# Designing a nanobody against a ferric siderophore reductase domain protein

Our target is the ferric siderophore reductase C-terminal domain-containing protein from Achromobacter.

Here is its sequence: MSGGERYPEAGPHYLALRCWGLLIWQPVYLSVIAAHRSAIVPDLSSMTQPVPDDGFIIGYTLDRHEPLRACLRQRMQAAAAQLRNICATFYRELTQVLRVSPRAAESMQADCVLYALLAARHDDSAAANDEARRQATEWMDLLGLQGRSGYLTWQRASLPVIAVDRQVCCHYFRRRDGDYCSTCPKLDLAERIARIDAESAVPA

And here is our starting nanobody, numbered sequentially along the chain: QVQLQESGGGLVQPGGSLRLSCAASGTHAGYAAFGWYRQAPGKERELVASIVWLENKMYAESVEGRFTISRDNVKNTLYLQMNSLKPEDTAMYYCRDGWHFSWGQGTQVTVSS

Predicted starting complex, target first:
């Protein structure tokens, strides 16, 4: 696990959560984005995710196949069933070597789906954000992750803002170069909003 | 399709600071994976910093402690804060969207006395 080798001071919780996030994000993003932005859902059963020494996982391989072509409801159902299977397999394999509580794993999976839904939006409008919120409820039901995550919304100078309301700390603050992430549940709501707004400020 | 536009490069003295920005438009690629790369004359493009979903940040050893990658998921904008700049940091800097395999046009950073 190259991340743990680079930042041993962050401890085993950081390593475990980082590994979990790196395992699940590409399958989740592929499934959710395909379901909402195309007429198909890919079959990820042949998927591989190379893990370079630096731990920067970008890319995957997938065998040629005929993806499911269906209506939105059927695409979401098929994608959710596939994700439940893939994520359960990854969780069992990961917990043979690292400790991740089921609640933390589920909350991070839910967070990941909600981020993927934001990536699947057609634009950044309030209407697109409302649609993402509606779809999140259905995805959480299909995945059995109800209550494990949600969205926050507010206005910044008349611009609509949406962010994932995470429940589990990623422990990034334990790295020698780390701080609380802007969505960290250890921060109160006002501080999270202030940090998110500050990250978006354009230098003069 | 994702369009990337870097900005914030310039001429700076050693020890100075610059903040690079990369604006992503199109399909909200800022939620997947991003990286900053650089290419000095006569050298291959090298990864400088990366950020993957949920604050999974990694840095090249040559810049760790001096550079900070961050992103604004609301605006789909990637940042690279570059402090304590050295002449060796002189290069064309590119952002990359790892999900759509897109590159920006680049922004020049020149560190000279």
């Amino acid at each position: 696990m190259s991340g743990g080798e680079r930042y041993p001071e962050a401890g085993p919780h950081y390593l475990a959560l980082r590994c979990w996030g790196l395992l699940i994000w590409q399958p989740v993003y592929l499934s959710v984005i395909a379901a909402h932005r195309s007429a198909i859902v890919p079959d990820l059963s042949s998927m591989t995710q190379p893990v370079p020494d630096d731990g920067f996982i970008i890319g995957y391989t997938l065998d040629r196949h005929e993806p499911l072509r269906a209506c939105l409801r059927q695409r979401m159902q098929a994608a959710a069933a596939q994700l439940r299977n893939i994520c359960a397999t990854f969780y069992r394999e990961l917990t043979q070597v690292l400790r991740v509580s089921p609640r933390a794993a589920e909350s991070m999976q839910a967070d990941c789906v909600l981020y993927a839904l934001l990536a699947a939006r057609h634009d950044d409008s309030a209407a697109a954000n409302d649609e993402a919120r509606r779809q999140a409820t259905e995805w959480m039901d299909l995945l059995g992750l109800q209550g494990r995550s949600g969205y926050l919304t507010w206005q910044r100078a008349s611009l609509p803002v949406i962010a994932v309301d995470r429940q589990v700390c990623c422990h990034y603050f334990r790295r020698r170069d780390g701080d609380y992430c802007s969505t960290c549940p250890k921060l109160d709501l006002a501080e999270r909003i202030a940090r998110i707004d500050a990250e978006s400020a354009v230098p003069a | 399709q994702v369009q990337l536009q870097e900005s914030g490069g310039g001429l700076v003295q050693p020890g100075g600071s610059l903040r690079l920005s990369c604006a992503a438009s199109g399909t909200h690629a800022g939620y997947a994976a991003f990286g900053w790369y650089r290419q000095a004359p006569g050298k291959e493009r090298e990864l400088v910093a990366s950020i993957v979903w949920l604050e999974n940040k990694m840095y090249a050893e040559s810049v760790e402690g001096r550079f900070t990658i961050s992103r604004d998921n609301v605006k789909n904008t990637l940042y690279l804060q570059m402090n304590s700049l050295k002449p060796e940091d002189t290069a064309m800097y590119y952002c990359r969207d790892g999900w759509h395999f897109s590159w920006g046009q680049g922004t020049q950073v020149t560190v000279s006395s």

The structures are computed and each verdict on binding is a prediction drawn from them, not a measurement.

## 1. S50W+L54G

We begin in CDR2 with S50W+L54G. The nanobody's S50 rests against target F56, and its L54 against target Y115 and R166.

This variant is predicted to bind worse, so the start remains the running best. It cannot be placed reliably on the target. The tryptophan may crowd F56, or the glycine may give up useful contact, but we cannot separate the two.

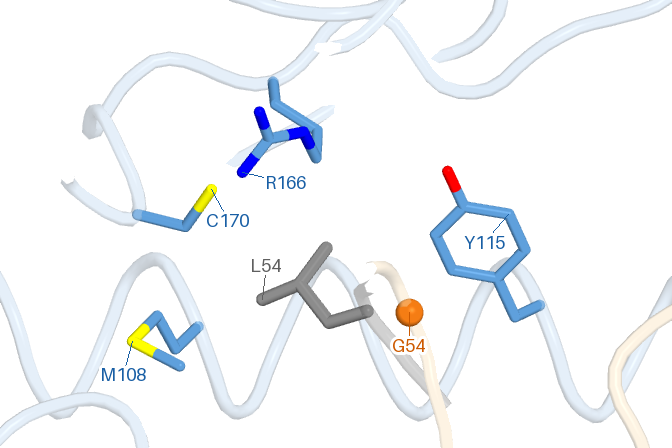
L54G is overlaid on the earlier pose, with the old residue gray, the new one orange, and target M108, Y115, R166 and C170 blue. In every panel, a dashed line is a polar contact in that particular model; the discussion ignores those that don't recur across predictions.

## 2. M58W

Now take M58W, which replaces a CDR2 methionine lying against target R6, Y7 and R18.

Predicted binding is about the same, and we keep methionine. The tryptophan touches target D54 instead and hydrogen-bonds to its backbone, apparently an even trade.

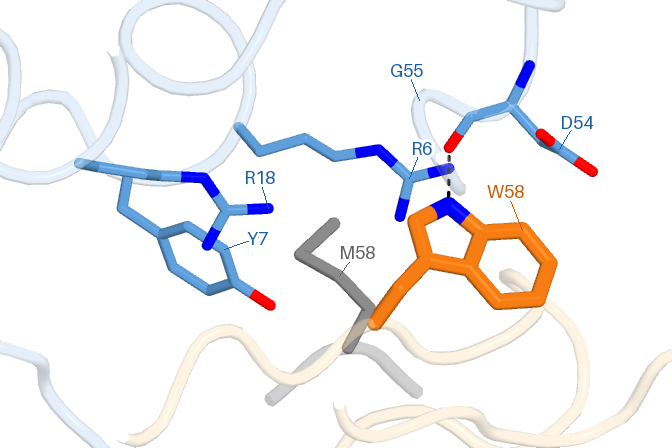
M58W is shown with target R6, Y7, R18 and D54.

## 3. I51M

I51M changes a CDR2 residue that has no consistent contact with the target.

The variant is predicted to bind better and becomes the running best. Yet M51 only grazes target F56, and the nanobody's Y31 loses target A119. The contacts don't explain this gain.

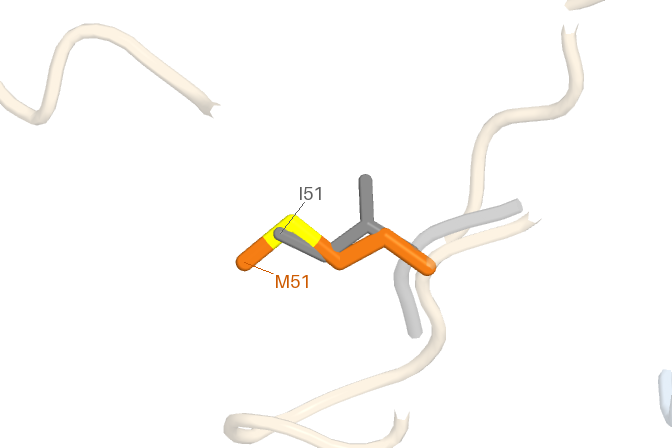
I51M appears with no target residue near enough to draw.

## 4. F34L+W53V

Next comes F34L+W53V. In CDR1, F34 just brushes target F56, while W53 in CDR2 sits among the target's helical residues G21, W25, M108, D111, C112 and Y115.

The pair is predicted to bind far worse, and we drop it. There is no trustworthy pose to inspect. Valine probably cannot fill the space the tryptophan ring occupies, though F34L may contribute.

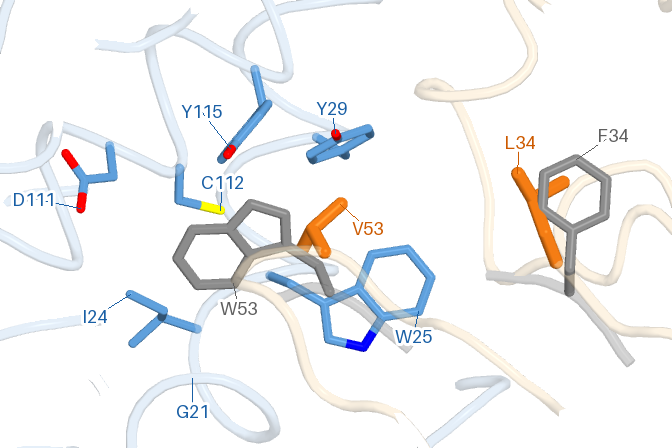
F34L+W53V is shown with target G21, W25, Y29, D111, C112 and Y115.

## 5. V52F

With V52F, we put a ring where a CDR2 valine meets target L22, W25 and F56.

This is predicted to bind worse, so valine stays. F52 touches target G21 and L22 but loses both aromatic partners, and the nanobody's N56 moves from target L22 to Y14. The ring seems too large for the valine's niche.

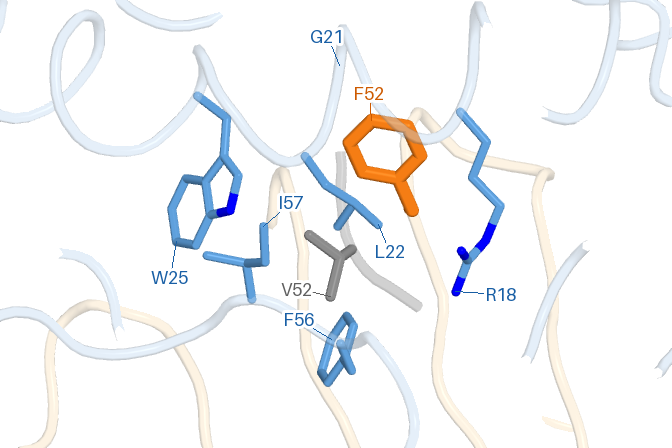
V52F sits among target G21, L22, W25 and F56.

## 6. G30E+A33V

Over in CDR1, consider G30E+A33V. G30 skims target A119, and A33 lies against target W25 and I58.

Together they are predicted to bind far worse, and neither is kept. The binding geometry becomes uncertain. Perhaps a branched valine lacks room beside W25, or the loop needs glycine's flexibility.

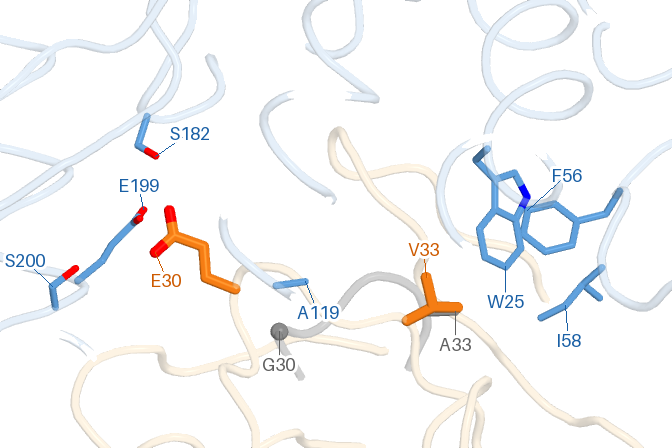
G30E+A33V appears with target W25, F56, I58 and A119.

## 7. N56A

N56A trims a CDR2 asparagine that touches target R18 and L22.

The alanine version is predicted to bind worse, and we set it aside. It keeps R18 but no longer reaches L22. The nanobody's F101 gains target G59 and Y60, which apparently does not make up for the missing amide.

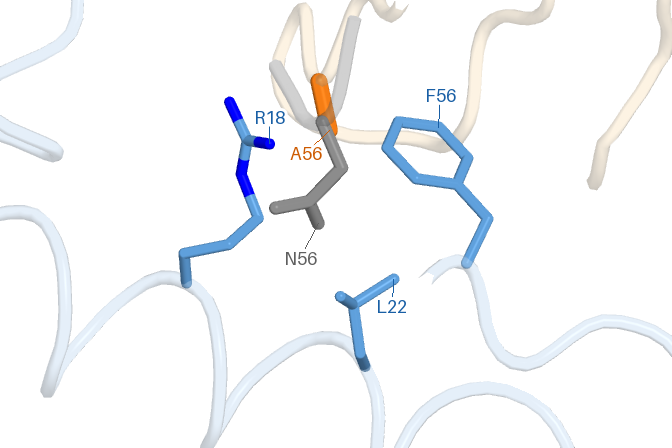
N56A is drawn beside target R18, L22 and F56.

## 8. A32T

What about A32T? This CDR1 alanine nestles against target W25 and Y29.

With threonine, the nanobody is predicted to bind worse, so alanine remains. T32 retains only a glancing contact with Y29, suggesting that a branched, polar side chain fits poorly against these rings.

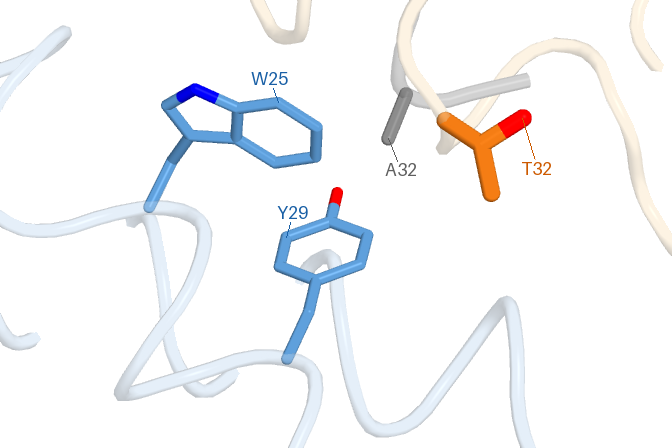
A32T is shown next to target W25 and Y29.

## 9. M58D+R96F

M58D+R96F spans two loops. M58, you'll recall, touches target R6, Y7 and R18, while R96 in CDR3 hardly reaches target F56.

This variant is predicted to bind better, and both changes join the running best. D58 forms a salt bridge with target R18, F96 settles against target F56 and I58, and the nanobody's F101 also picks up I58. An acid near arginine makes sense, as does a ring on a hydrophobic patch, but we can't credit either alone.

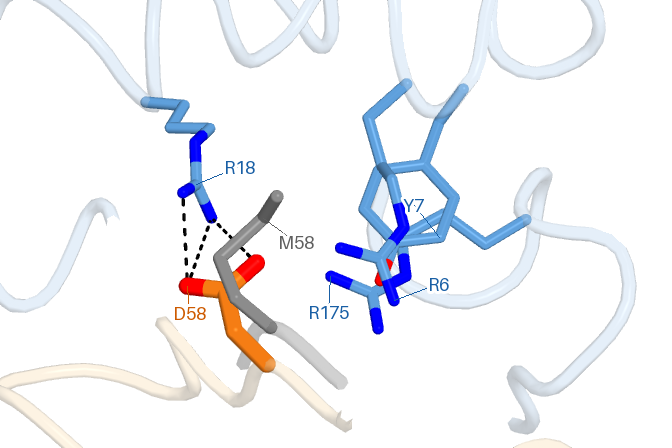
M58D is shown with target R6, Y7, R18 and R175.

## 10. D58A+W99D

In D58A+W99D, we change the aspartate paired with target R18 and the CDR3 tryptophan covering target W25, Y29, L30 and I33.

The result is predicted to bind far worse and is discarded. The pose moves, the salt bridge disappears, and D99 keeps only Y29. Putting a charge on that hydrophobic surface is probably costly, although the lost bridge may matter too.

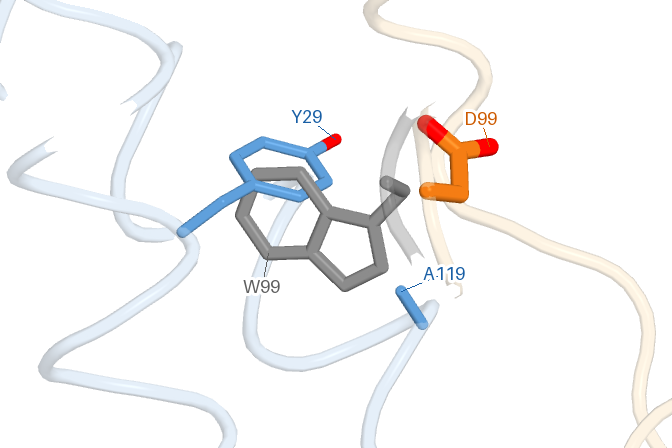
W99D appears with target Y29 and A119, with the earlier nanobody overlaid on the new pose.

## 11. G98F

Next door, G98F adds a ring to a glycine that lightly touches target I58.

It is predicted to bind far worse, so we retain glycine. F98 does reach target W25 and I58, but the nanobody repositions, and its H28 loses hydrogen bonds to target L118 and R121. Making room for the ring seems to cost contacts elsewhere.

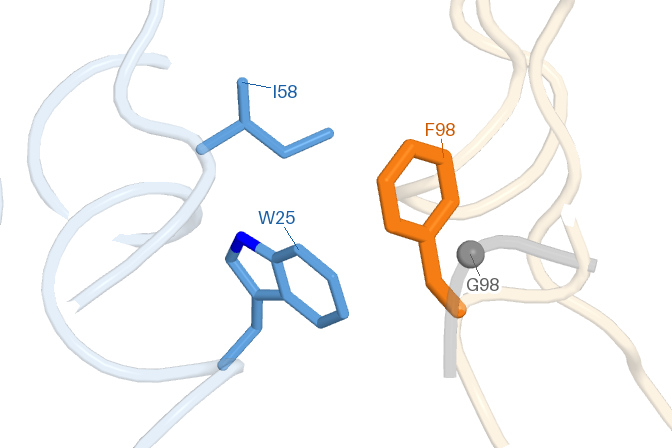
G98F is drawn with target W25 and I58.

## 12. A33G

A33G removes a methyl group that, in the running best, contacts target W25 and F56.

Without it, the nanobody is predicted to bind far worse, and alanine stays. G33 scarcely meets W25, and the nanobody's Y37 loses target F56. The methyl likely fills a small gap, and glycine may also loosen the backbone.

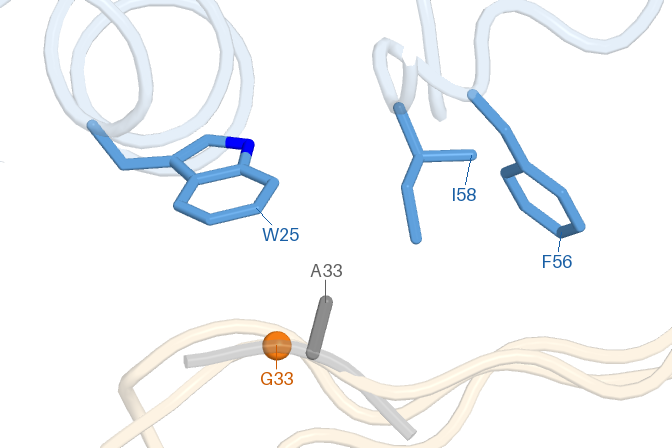
A33G is shown beside target W25, F56 and I58.

## 13. V52K+E55Q

V52K+E55Q alters the charge of CDR2. V52 touches target L22, W25 and F56, and E55 touches target Y172 and C181.

This pair is predicted to bind worse and is not kept. K52 loses W25 and sits near the positive target R18, while Q55 hydrogen-bonds to target S182. Repulsion is plausible, and both larger replacements for V52 have lost W25, but E55Q could share the blame.

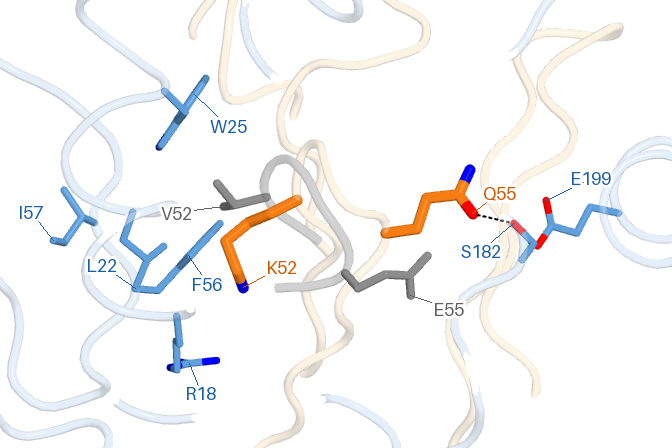
V52K+E55Q appears with target R18, L22, W25, F56 and S182.

## 14. H28R

Back in CDR1, we have H28R. The histidine lies against target R121 and hydrogen-bonds to it, to D124 and to the backbone of L118.

With arginine, the nanobody is predicted to bind far better, giving us a new running best. R28 keeps the backbone bond, touches target A119 and forms a salt bridge with target D124. That charge pairing probably outweighs having the positive R121 nearby.

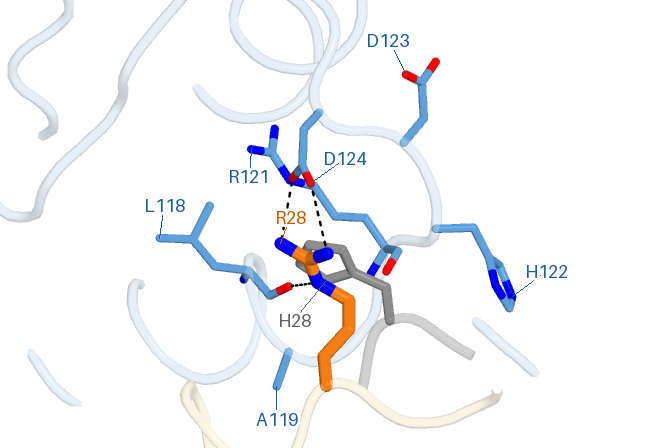
H28R is shown with target L118, A119, R121 and D124.

## 15. R28K

R28K swaps in lysine where arginine engages target L118, A119 and D124.

The two are predicted to bind about equally well, and we stay with arginine. Lysine loses the backbone hydrogen bond but keeps A119 and the salt bridge. This suggests that what counts is a positive charge reaching D124.

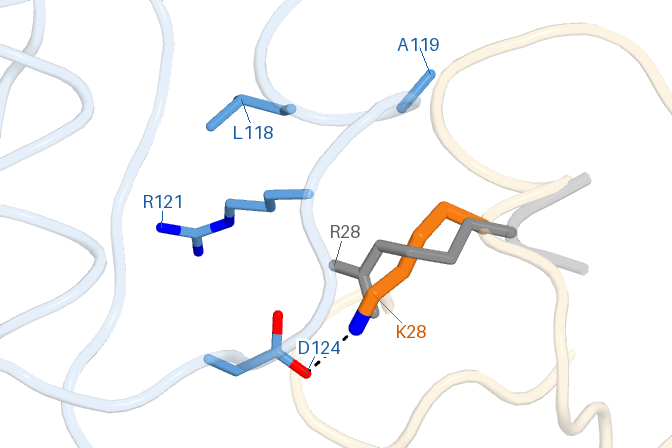
R28K is drawn among target L118, A119, R121 and D124.

## 16. G35I

G35I places a branched side chain where a CDR1 glycine makes faint contact with target F56.

This variant is predicted to bind far worse, and we leave it behind. I35 reaches target I58, but the pose changes: the nanobody's A32 loses target Y29, and its Y37 loses target F56. The added bulk may act as a wedge.

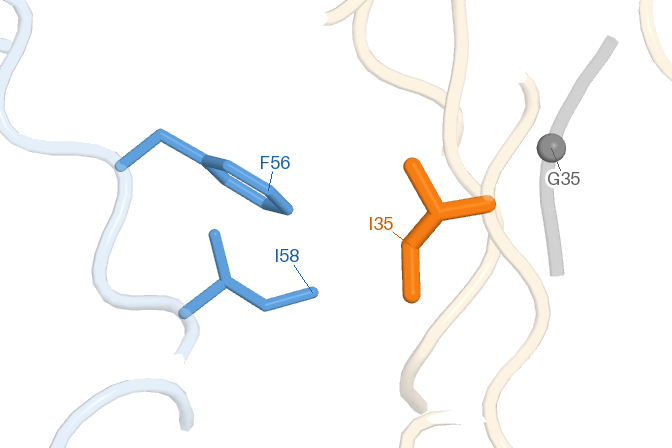
G35I appears beside target F56 and I58.

## 17. A32K+F101D

Now consider A32K+F101D. A32 rests on target Y29, and F101 in CDR3 on target I58 and G59.

The combination is predicted to bind far worse, leaving the running best unchanged. K32 touches target Y29 and A119, while D101 has no lasting contact. Losing the ring may hurt, as may enlarging position 32, where threonine is also unfavorable.

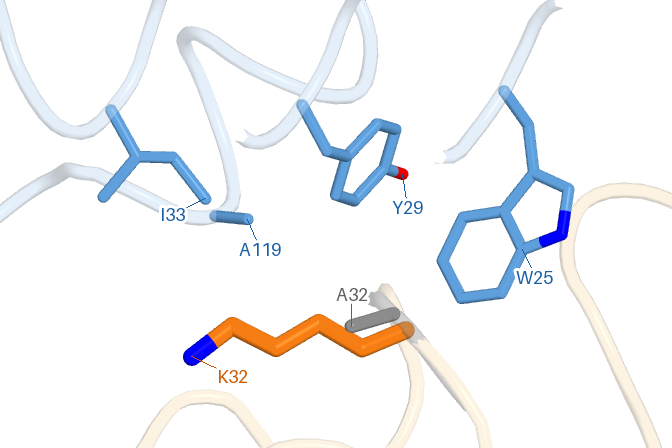
A32K is shown with target W25, Y29, I33 and A119.

## 18. E55G+W99L

E55G+W99L shrinks two side chains. E55 now hydrogen-bonds to target Y115 and T183 and touches C181, while W99 spans target W25, Y29, L30, I33 and Y60.

This variant is predicted to bind far worse, and neither change is kept. G55 makes no stable contact, and L99 falls short of target I33 and Y60. The missing hydrogen bonds, the smaller hydrophobic footprint, or both could be responsible.

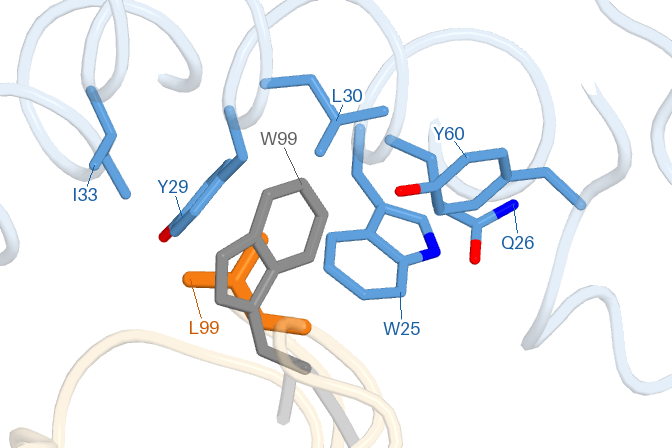
W99L is drawn with target W25, Y29, L30, I33 and Y60.

## What this target wants

Our best design overall carries H28R+I51M+M58D+R96F and is predicted to bind far better than the start, with a confidently modeled interface.

Here is its sequence: QVQLQESGGGLVQPGGSLRLSCAASGTRAGYAAFGWYRQAPGKERELVASMVWLENKDYAESVEGRFTISRDNVKNTLYLQMNSLKPEDTAMYYCFDGWHFSWGQGTQVTVSS

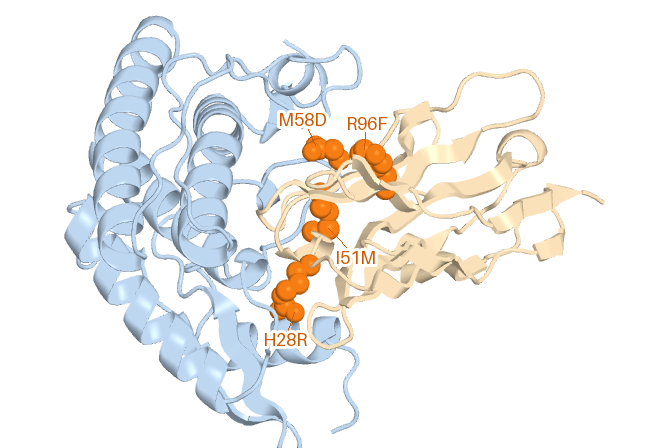
The whole complex shows the target in pale blue and the nanobody in pale orange, with the H28R+I51M+M58D+R96F side chains as orange spheres.

So what do the predictions favor? First, large aromatic side chains on the target's hydrophobic surfaces. The nanobody's W53 sits among target W25, Y29, M108 and Y115, its W99 covers target W25, Y29, L30 and I33, and its F96 and F101 meet the target loop around I58. Each is changed only alongside another position, so their individual worth is an inference.

Second, they favor complementary charges around that core. The clearest case is arginine or lysine at nanobody position 28, facing target D124. Aspartate at 58, facing target R18 and R175, fits the pattern, though its gain is shared with R96F. They also prefer asparagine to alanine at nanobody position 56, and methionine to isoleucine at 51, the latter without a clear contact explanation.

Third, they favor keeping the nanobody's small residues as they are: alanine at 32 and 33, glycine at 35 and 98, and valine at 52. By these predictions, we should avoid adding bulk at those sites, removing the methyl at 33 and, probably, replacing the interface rings with smaller or charged side chains.